Nanobody design against DNA-binding protein G5P

The target was DNA-binding protein G5P from Inoviridae sp.

Target sequence: MNLVIEFFKEDESVLIRDIPANANRGALKLYYQIAYAHTGNKFPVMFNINLEEGQPPYKAGQYSLSQESFTVGQYDRFELARRLILVPIQK

Starting nanobody (VHH) sequence: QVQLQESGGGLVQPGGSLRLSCAASGSITSNNVLGWYRQAPGKQREPVAISLSDGDLLYAEPVKGRFTISRDNAQNKVYLQMNSLKPEDTAVYYCWLRDLSTAERSWGQGTQVTVSS

Structure prediction before any mutation:
């Protein structure tokens, strides 16, 4: 069984979270797209995938994680990267 | 078996305001992600505003600064305050709920919002 990430047609758009400025930094914008992970449960699990500013949303369909979605973190742990990079599962 | 019923749609002039309400048949808890989607004629349904379970709010860029999502868990309602309405906001607006414990999604039947002079 392989992890599959799915986007639905109604979610082919970018959503924005504004984080207000504080004493130490200016205001920030974060960019997300609603995605669904097929983890073997009855229903897919929703999560928000981070996008870069100007990154187009993923088209509806099924995807897998690219190699760039993995990194080595603190204490040399193999981890998911902060921003996941998805590749289409063939037609 | 949560059922969602929208209300508050209608015809409004550009620059006007409307407040959409959505009543849920069951209890709304902090385990629920709630939101509003819309579908304009000839277009795909798209998210407008999402209230995440941790309290974070997400908005589509065309509505930021004009629309505000809120929820009232005690009354099992979610709202969309729409200000400074534009003709491009004309759409059927759908209430949407996802229960994190069951992973099920629920849609309302939709309410028409028409912005026209």
């Amino acid at each position: 069984m392989n992890l599959v990430i799915e986007f639905f047609k109604e979610d082919e758009s970018v959503l924005i979270r504004d984080i207000p400025a504080n004493a130490n930094r200016g205001a920030l914008k974060l960019y997300y797209q609603i995605a669904y992970a097929h983890t073997g449960n009855k229903f897919p699990v929703m999560f928000n995938i981070n996008l870069e500013e100007g990154q187009p949303p993923y088209k509806a369909g099924q995807y897998s994680l690219s190699q760039e979605s993995f990194t080595v973190g603190q204490y040399d742990r193999f981890e998911l990267a902060r921003r996941l990079i998805l590749v289409p599962i063939q037609k | 078996q949560v059922q969602l019923q929208e209300s508050g749609g209608g015809l409004v002039q550009p620059g006007g305001s409307l407040r959409l309400s959505c009543a849920a048949s069951g209890s709304i808890t902090s385990n629920n992600v709630l939101g509003w989607y819309r579908q304009a004629p000839g277009k795909q349904r798209e998210p407008v505003a999402i209230s995440l379970s941790d309290g974070d709010l997400l908005y589509a860029e065309p509505v930021k600064g004009r629309f505000t999502i809120s929820r009232d868990n005690a009354q099992n309602k979610v709202y969309l305050q729409m200000n400074s309405l534009k003709p491009e906001d004309t759409a059927v607006y759908y209430c949407w709920l996802r229960d994190l414990s069951t992973a099920e999604r629920s849609w309302g039947q939709g309410t028409q919002v028409t912005v026209s002079s």

All structures and outcomes here were computed rather than measured, so any effect on binding is at best a plausible prediction.

Round 1. The substitution Y59→R replaced a tyrosine in the binder's CDR2 whose backbone was hydrogen-bonded to that of target I16. The variant ranked lower than the starting design, which remained the incumbent. Arginine kept the backbone bond and added a salt bridge to target D18, so the contacts alone did not explain the drop.

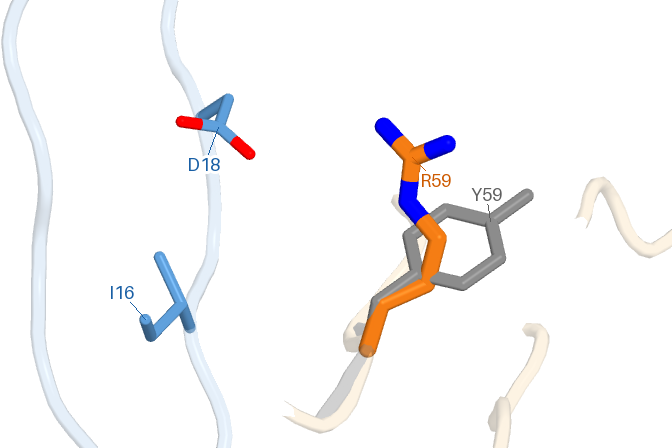
Y59→R beside target I16 and D18, with the old side chain in gray, the new one in orange and target residues in blue. In every panel, a dashed line is a polar contact in that particular model; the discussion ignores those that don't recur across predictions.

Round 2. L58→M changed the adjacent CDR2 leucine, which lay against target L15, R17 and Y32. The result was about level with the incumbent and was not kept. Methionine held on to L15 and Y32 but traded R17 for target N48, while binder W107 gained contact with target E10. One flexible hydrophobic side chain apparently served about as well as the other.

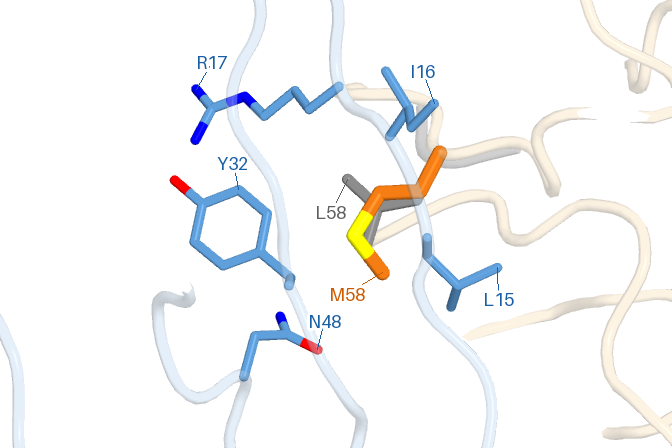
L58→M among target L15, I16, R17, Y32 and N48.

Round 3. Y59→F removed the hydroxyl from the binder tyrosine that paired through its main chain with target I16. The ranking hardly moved, and tyrosine stayed. Phenylalanine made the same backbone bond, suggesting that the hydroxyl contributed little.

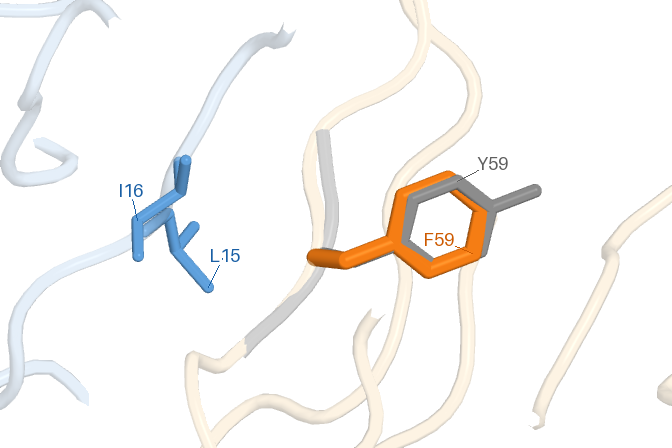
Y59→F next to target L15 and I16.

Round 4. L58→E, Y59→D and E104→F were made together. In CDR2, L58 had touched target L15, R17 and Y32, and Y59 had bonded to the backbone of target I16; in CDR3, E104 had rested on target F43. This combination scored far below the incumbent. No reliable placement on the target emerged. A carboxylate would plausibly be costly to bury against L15 and Y32, but the loss could not be assigned to any one substitution.

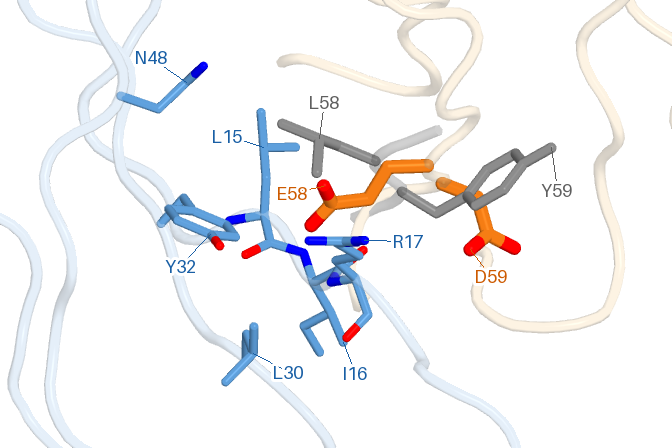
L58→E and Y59→D, overlaid on the earlier design's pose, near target L15, I16, R17 and Y32.

Round 5. L58→I put an isomer in place of the binder leucine nestled against target L15, R17 and Y32. It ranked far lower than the incumbent, and the modelled complex was too uncertain to read contacts from. Since hydrophobicity was nearly unchanged, shape was the likelier cause: isoleucine branches at the beta carbon, right beside the backbone, whereas leucine and methionine do not.

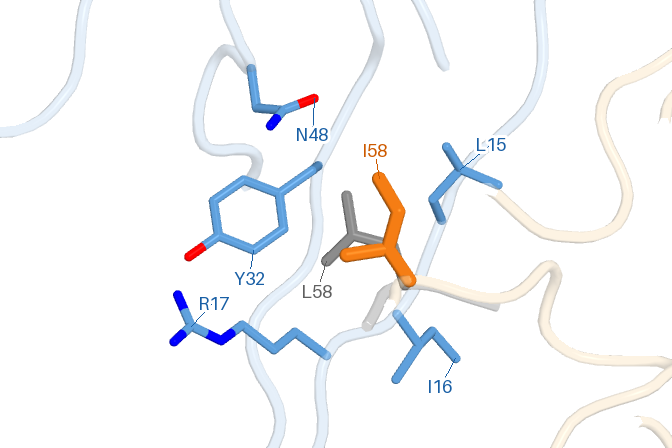
L58→I with target L15, I16, R17, Y32 and N48.

Round 6. With Y59→S, a small polar residue replaced the binder's aromatic one at the backbone link to target I16. The design scored below the incumbent. Serine still made that hydrogen bond, so the larger side chain may have helped indirectly, perhaps by supporting this stretch of CDR2.

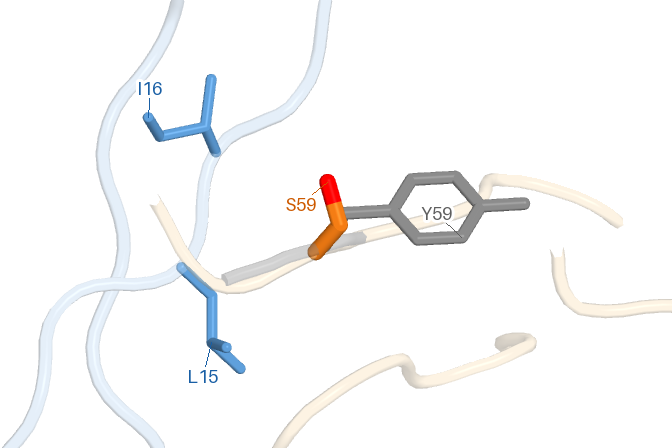
Y59→S alongside target L15 and I16.

Round 7. D56→Q neutralized a CDR2 aspartate that leaned on target R17 and formed a salt bridge with it. The two designs ranked about equally, and the incumbent stood. Glutamine remained against R17 and hydrogen-bonded to it, so a neutral polar partner seemed sufficient for this arginine.

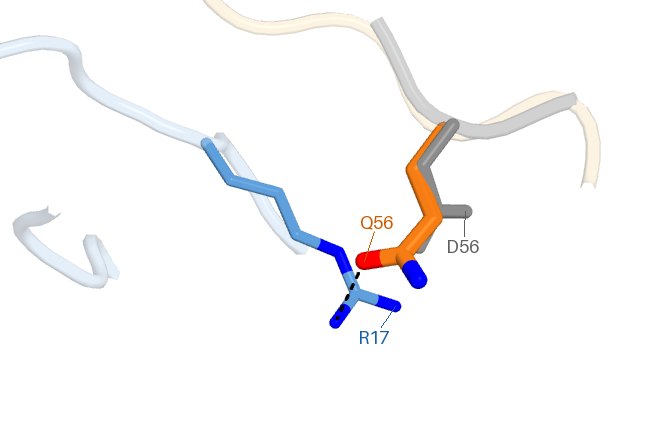
D56→Q facing target R17.

Round 8. Y59→G took the whole side chain off the binder residue whose backbone met target I16. The variant fell far below the incumbent, with no dependable docking arrangement. Glycine allows the main chain much more freedom, which could have loosened the segment that had to line up with the target strand.

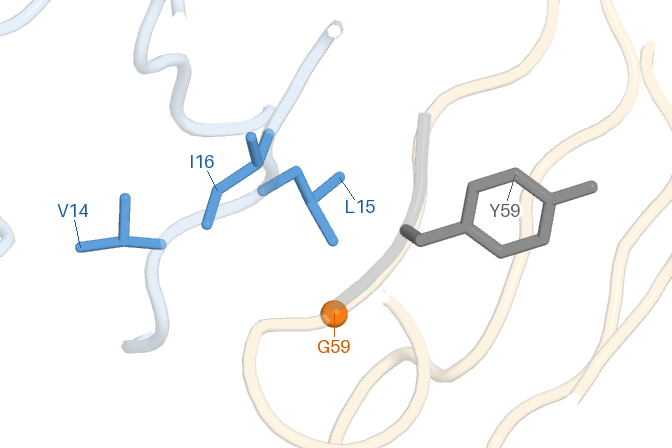
Y59→G near target V14, L15 and I16.

Round 9. In CDR1, V33→M lengthened a side chain that touched target M46. This ranked lower than the incumbent. Methionine still reached M46, and binder R105 gained a hydrogen bond to target Y36, but framework residues Y37 and R45 lost their packing against target D11 and E10, respectively. The extra bulk may have nudged the binder enough to disturb that acidic loop's contacts.

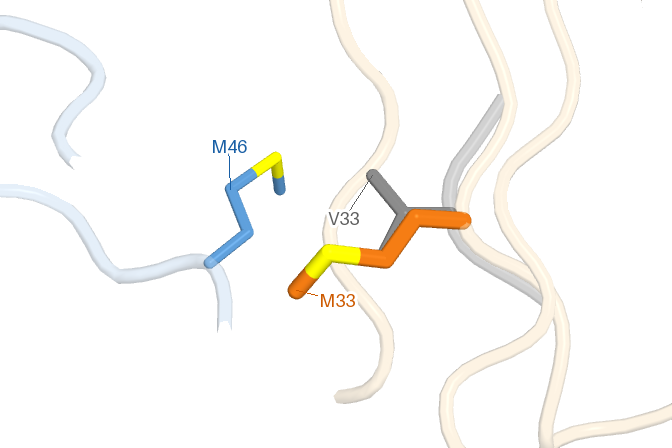
V33→M against target M46.

Round 10. A103→N replaced a CDR3 alanine whose only partner was target F43. The variant scored above the starting design and became the incumbent. Asparagine retained F43 and extended to target P44 and V45. The likely benefit was broader coverage of this nonpolar patch, since no hydrogen bond from the amide to the target appeared.

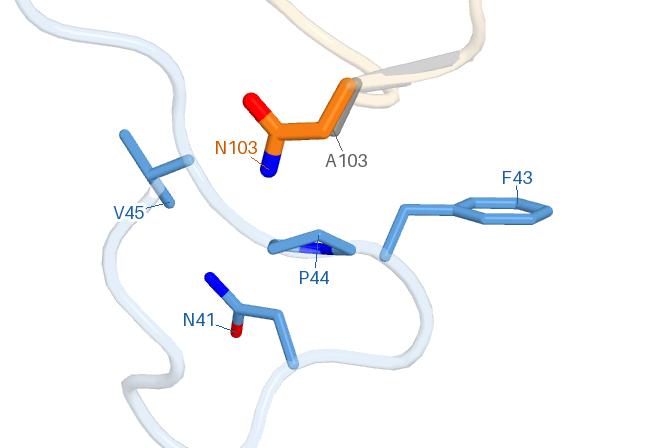
A103→N with target N41, F43, P44 and V45.

Round 11. On the binder now carrying N103, Y59→M exchanged the ring for a flexible chain at the backbone pairing with target I16. It was essentially a tie, so tyrosine was retained. Methionine preserved the pairing, which suggested that a long hydrophobic side chain could stand in for an aromatic one.

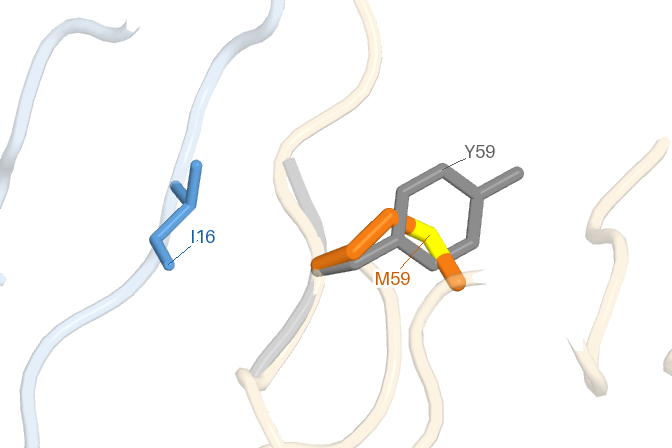
Y59→M beside target I16.

Round 12. L52→Y, Y59→V and E104→Y came as a set. Binder L52, in CDR2, had only grazed target M46 and N48, while Y59 had made its backbone bond to target I16 and E104 had contacted target F43. The set ranked far lower than the incumbent. The prediction gave no trustworthy complex, leaving open whether the bulky new tyrosines, the beta-branched valine or their combination was responsible.

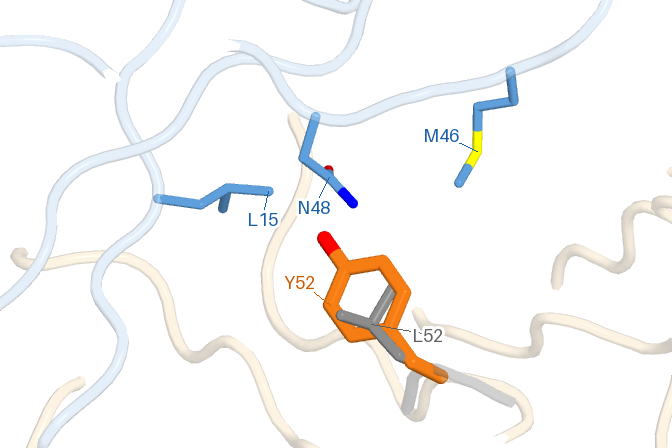
L52→Y, superimposed on the earlier design's pose, with target L15, M46 and N48.

Round 13. R98→L altered a CDR3 arginine that, in the incumbent, lay against target Y36 and M46 and hydrogen-bonded to the backbone of target P44. The leucine design ranked higher and was carried forward, with N103 still in place. L98 touched only M46, and binder W96 lost its own contact with that methionine. The sparser contacts did not account for the gain, though a compact hydrophobic residue may have suited M46 while avoiding the cost of partly burying a charge.

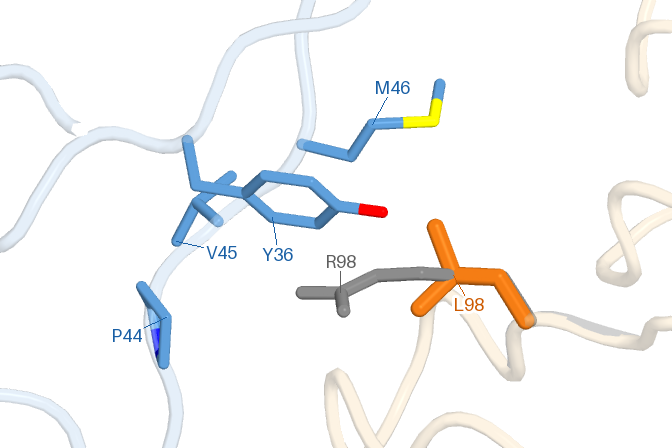
R98→L among target Y36, P44, V45 and M46.

Round 14. Y59→V was made on its own, at the binder's main-chain link to target I16. It scored far below the incumbent. The binder shifted on the target, valine found no consistent partner, and binder D56 no longer packed against target R17. Valine generally favors extended backbones, so the trouble more probably lay in its short, branched shape.

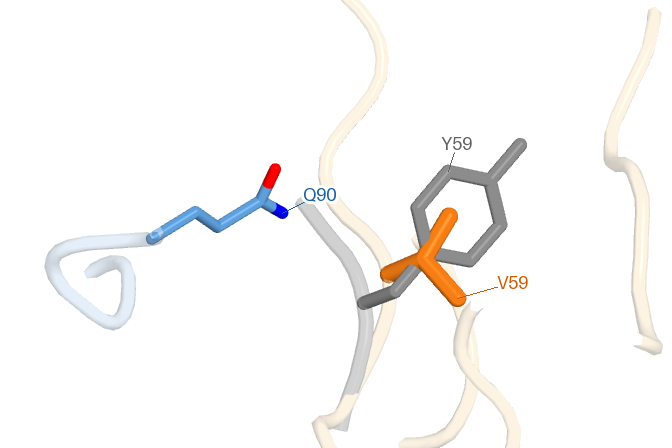
Y59→V, with the old binder overlaid on the new pose and target Q90 drawn.

Round 15. N103→S shortened the CDR3 asparagine, which at this stage touched target F43 and V45. The ranking went down, and asparagine stayed. Serine reached only F43, just as alanine had, supporting the idea that reach toward V45 mattered more than polarity alone.

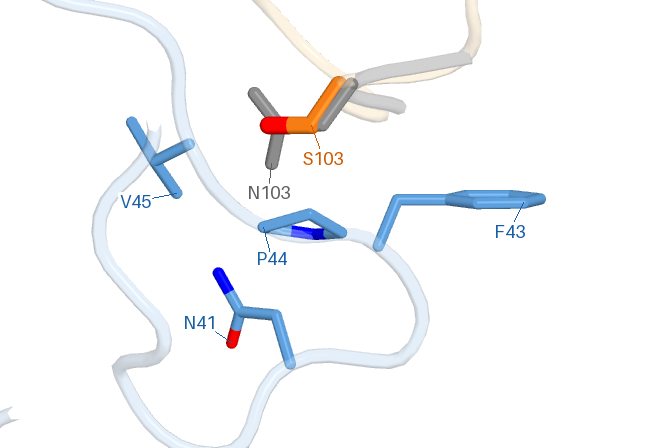
N103→S near target N41, F43, P44 and V45.

Round 16. L98→M swapped the CDR3 leucine resting on target M46 for a longer, unbranched residue. The variant ranked far below the incumbent and could not be placed on the target with any certainty. Hydrophobicity alone was apparently insufficient. Leucine's shape may have mattered, but length was no simple explanation, because the still longer arginine had supported a defined complex.

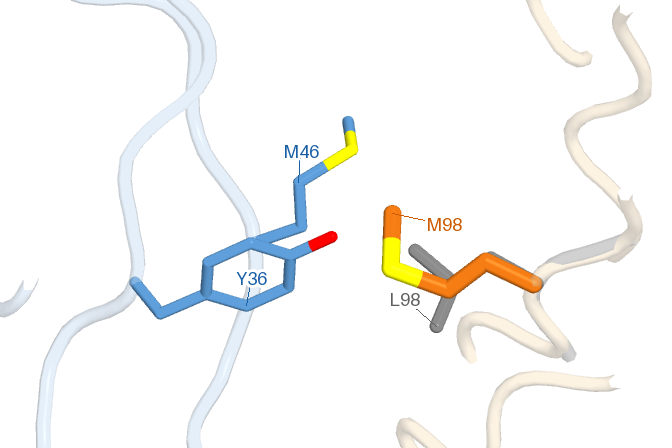
L98→M, laid over the earlier design's pose, beside target Y36 and M46.

Round 17. Y59→E introduced a negative charge where the binder's backbone bonded to target I16. This scored far lower than the incumbent, and its position on the target was unresolved. Repulsion from nearby target D18 was a reasonable guess, given that the similarly sized but neutral methionine had been tolerated.

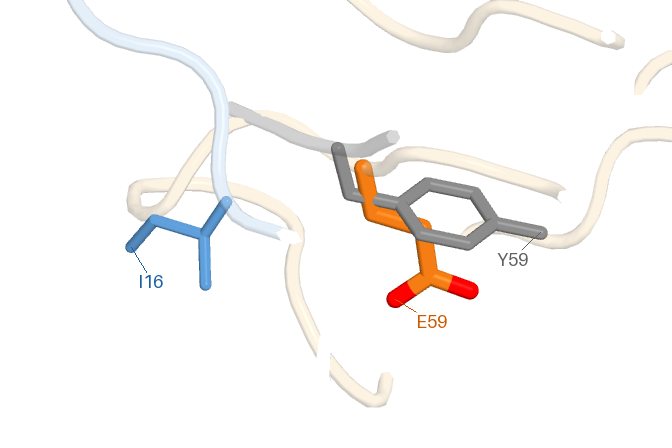
Y59→E, superimposed on the earlier design's pose, next to target I16.

Round 18. L57→N, L58→M and Y59→R changed consecutive CDR2 residues. L57 had only brushed target I16 and R17, L58 had sat against target L15, R17 and Y32, and Y59 had supplied the backbone bond to I16. Together they ranked higher than the incumbent, and all three were kept. N57 remained peripheral, and M58 contacted target L15, Y32 and N48. R59 kept the backbone bond, packed against I16 and formed a salt bridge with target D18, although it also came near the like charge of target K29. Binder K64 lost its contact with I16. On the starting design, L58→M alone had been neutral and Y59→R alone unfavorable, so the gain presumably depended on N57, on the combination or on the altered CDR3.

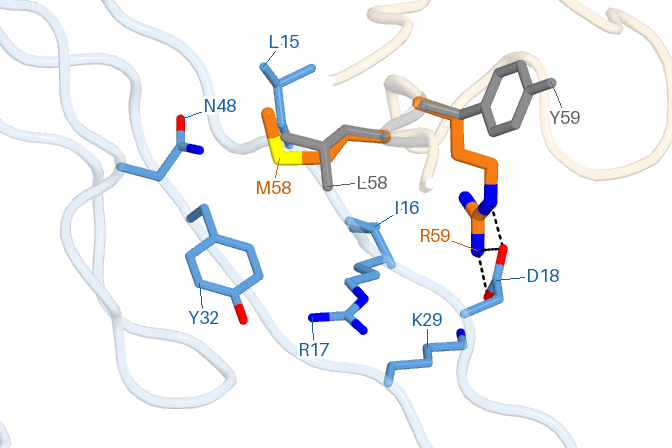
L58→M and Y59→R with target L15, I16, R17, D18, K29, Y32 and N48.

Round 19. R59→N put a short, neutral amide in place of the binder arginine that engaged target I16 and D18 and lay near target K29. The design scored far below the incumbent. The binder moved to a different position, where asparagine made no persistent contact with the target. Losing the salt bridge was probably only part of the cause, since large neutral residues had held this position in earlier designs.

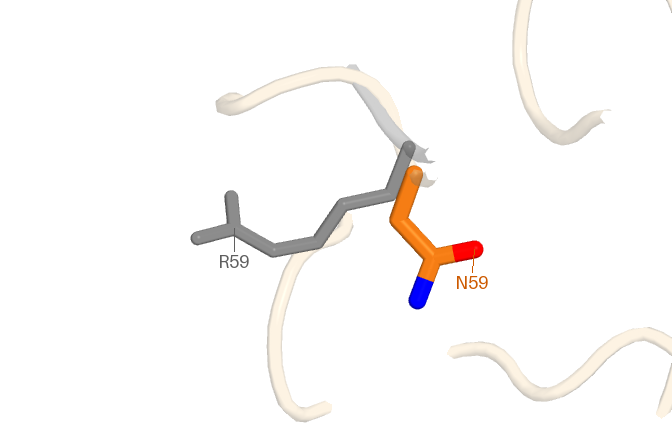
R59→N, with the old binder overlaid on the new pose and no target residue near enough to be drawn.

The best design overall was the one from round 18, carrying L57→N, L58→M, Y59→R, R98→L and A103→N. It ranked far higher than the starting nanobody, and its interface was predicted with confidence.

Final sequence: QVQLQESGGGLVQPGGSLRLSCAASGSITSNNVLGWYRQAPGKQREPVAISLSDGDNMRAEPVKGRFTISRDNAQNKVYLQMNSLKPEDTAVYYCWLLDLSTNERSWGQGTQVTVSS

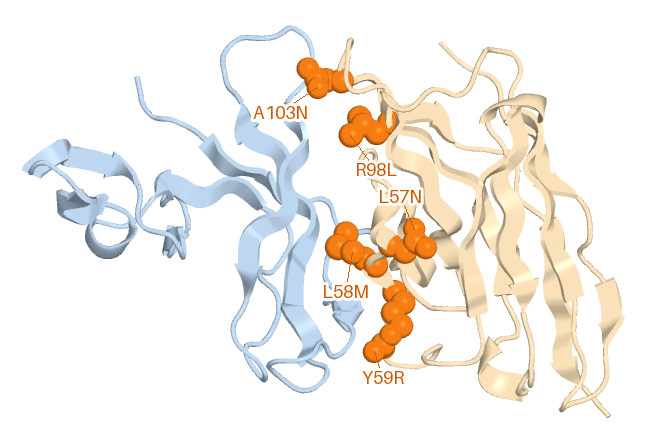
The whole final complex, with the target in pale blue, the binder in pale orange and the side chains that differ from the start as orange spheres.

Taken together, the predictions favored a CDR2 that lay along the target's L15 to D18 strand, with binder position 59 bonded backbone to backbone with I16. That position did best with a large, non-acidic side chain: tyrosine, phenylalanine and methionine were comparable, and arginine reached target D18 but was part of a gain only alongside N57, M58 and the altered CDR3. Binder position 58 suited leucine or methionine against target L15 and Y32, and position 56 accepted aspartate or glutamine as a polar partner for target R17.

In CDR3, the predictions preferred leucine at 98 against target M46, and asparagine at 103 spanning target F43 and V45. Unchanged residues completed the modelled interface, though none was tested alone. Binder E104 lay on target F43, and R105 touched target F8 and Y36 while forming a salt bridge with E10. Framework Y37, Q44, R45 and W107 met the target's K9 to D11 loop, and binder P47, I50 and E61 covered target L15, I34 and I16, respectively.

The binder substitutions that the predictions argued against were glycine, serine, valine, asparagine or glutamate at 59, isoleucine at 58, methionine at 33 or 98, and side chains at 103 too short to reach target V45.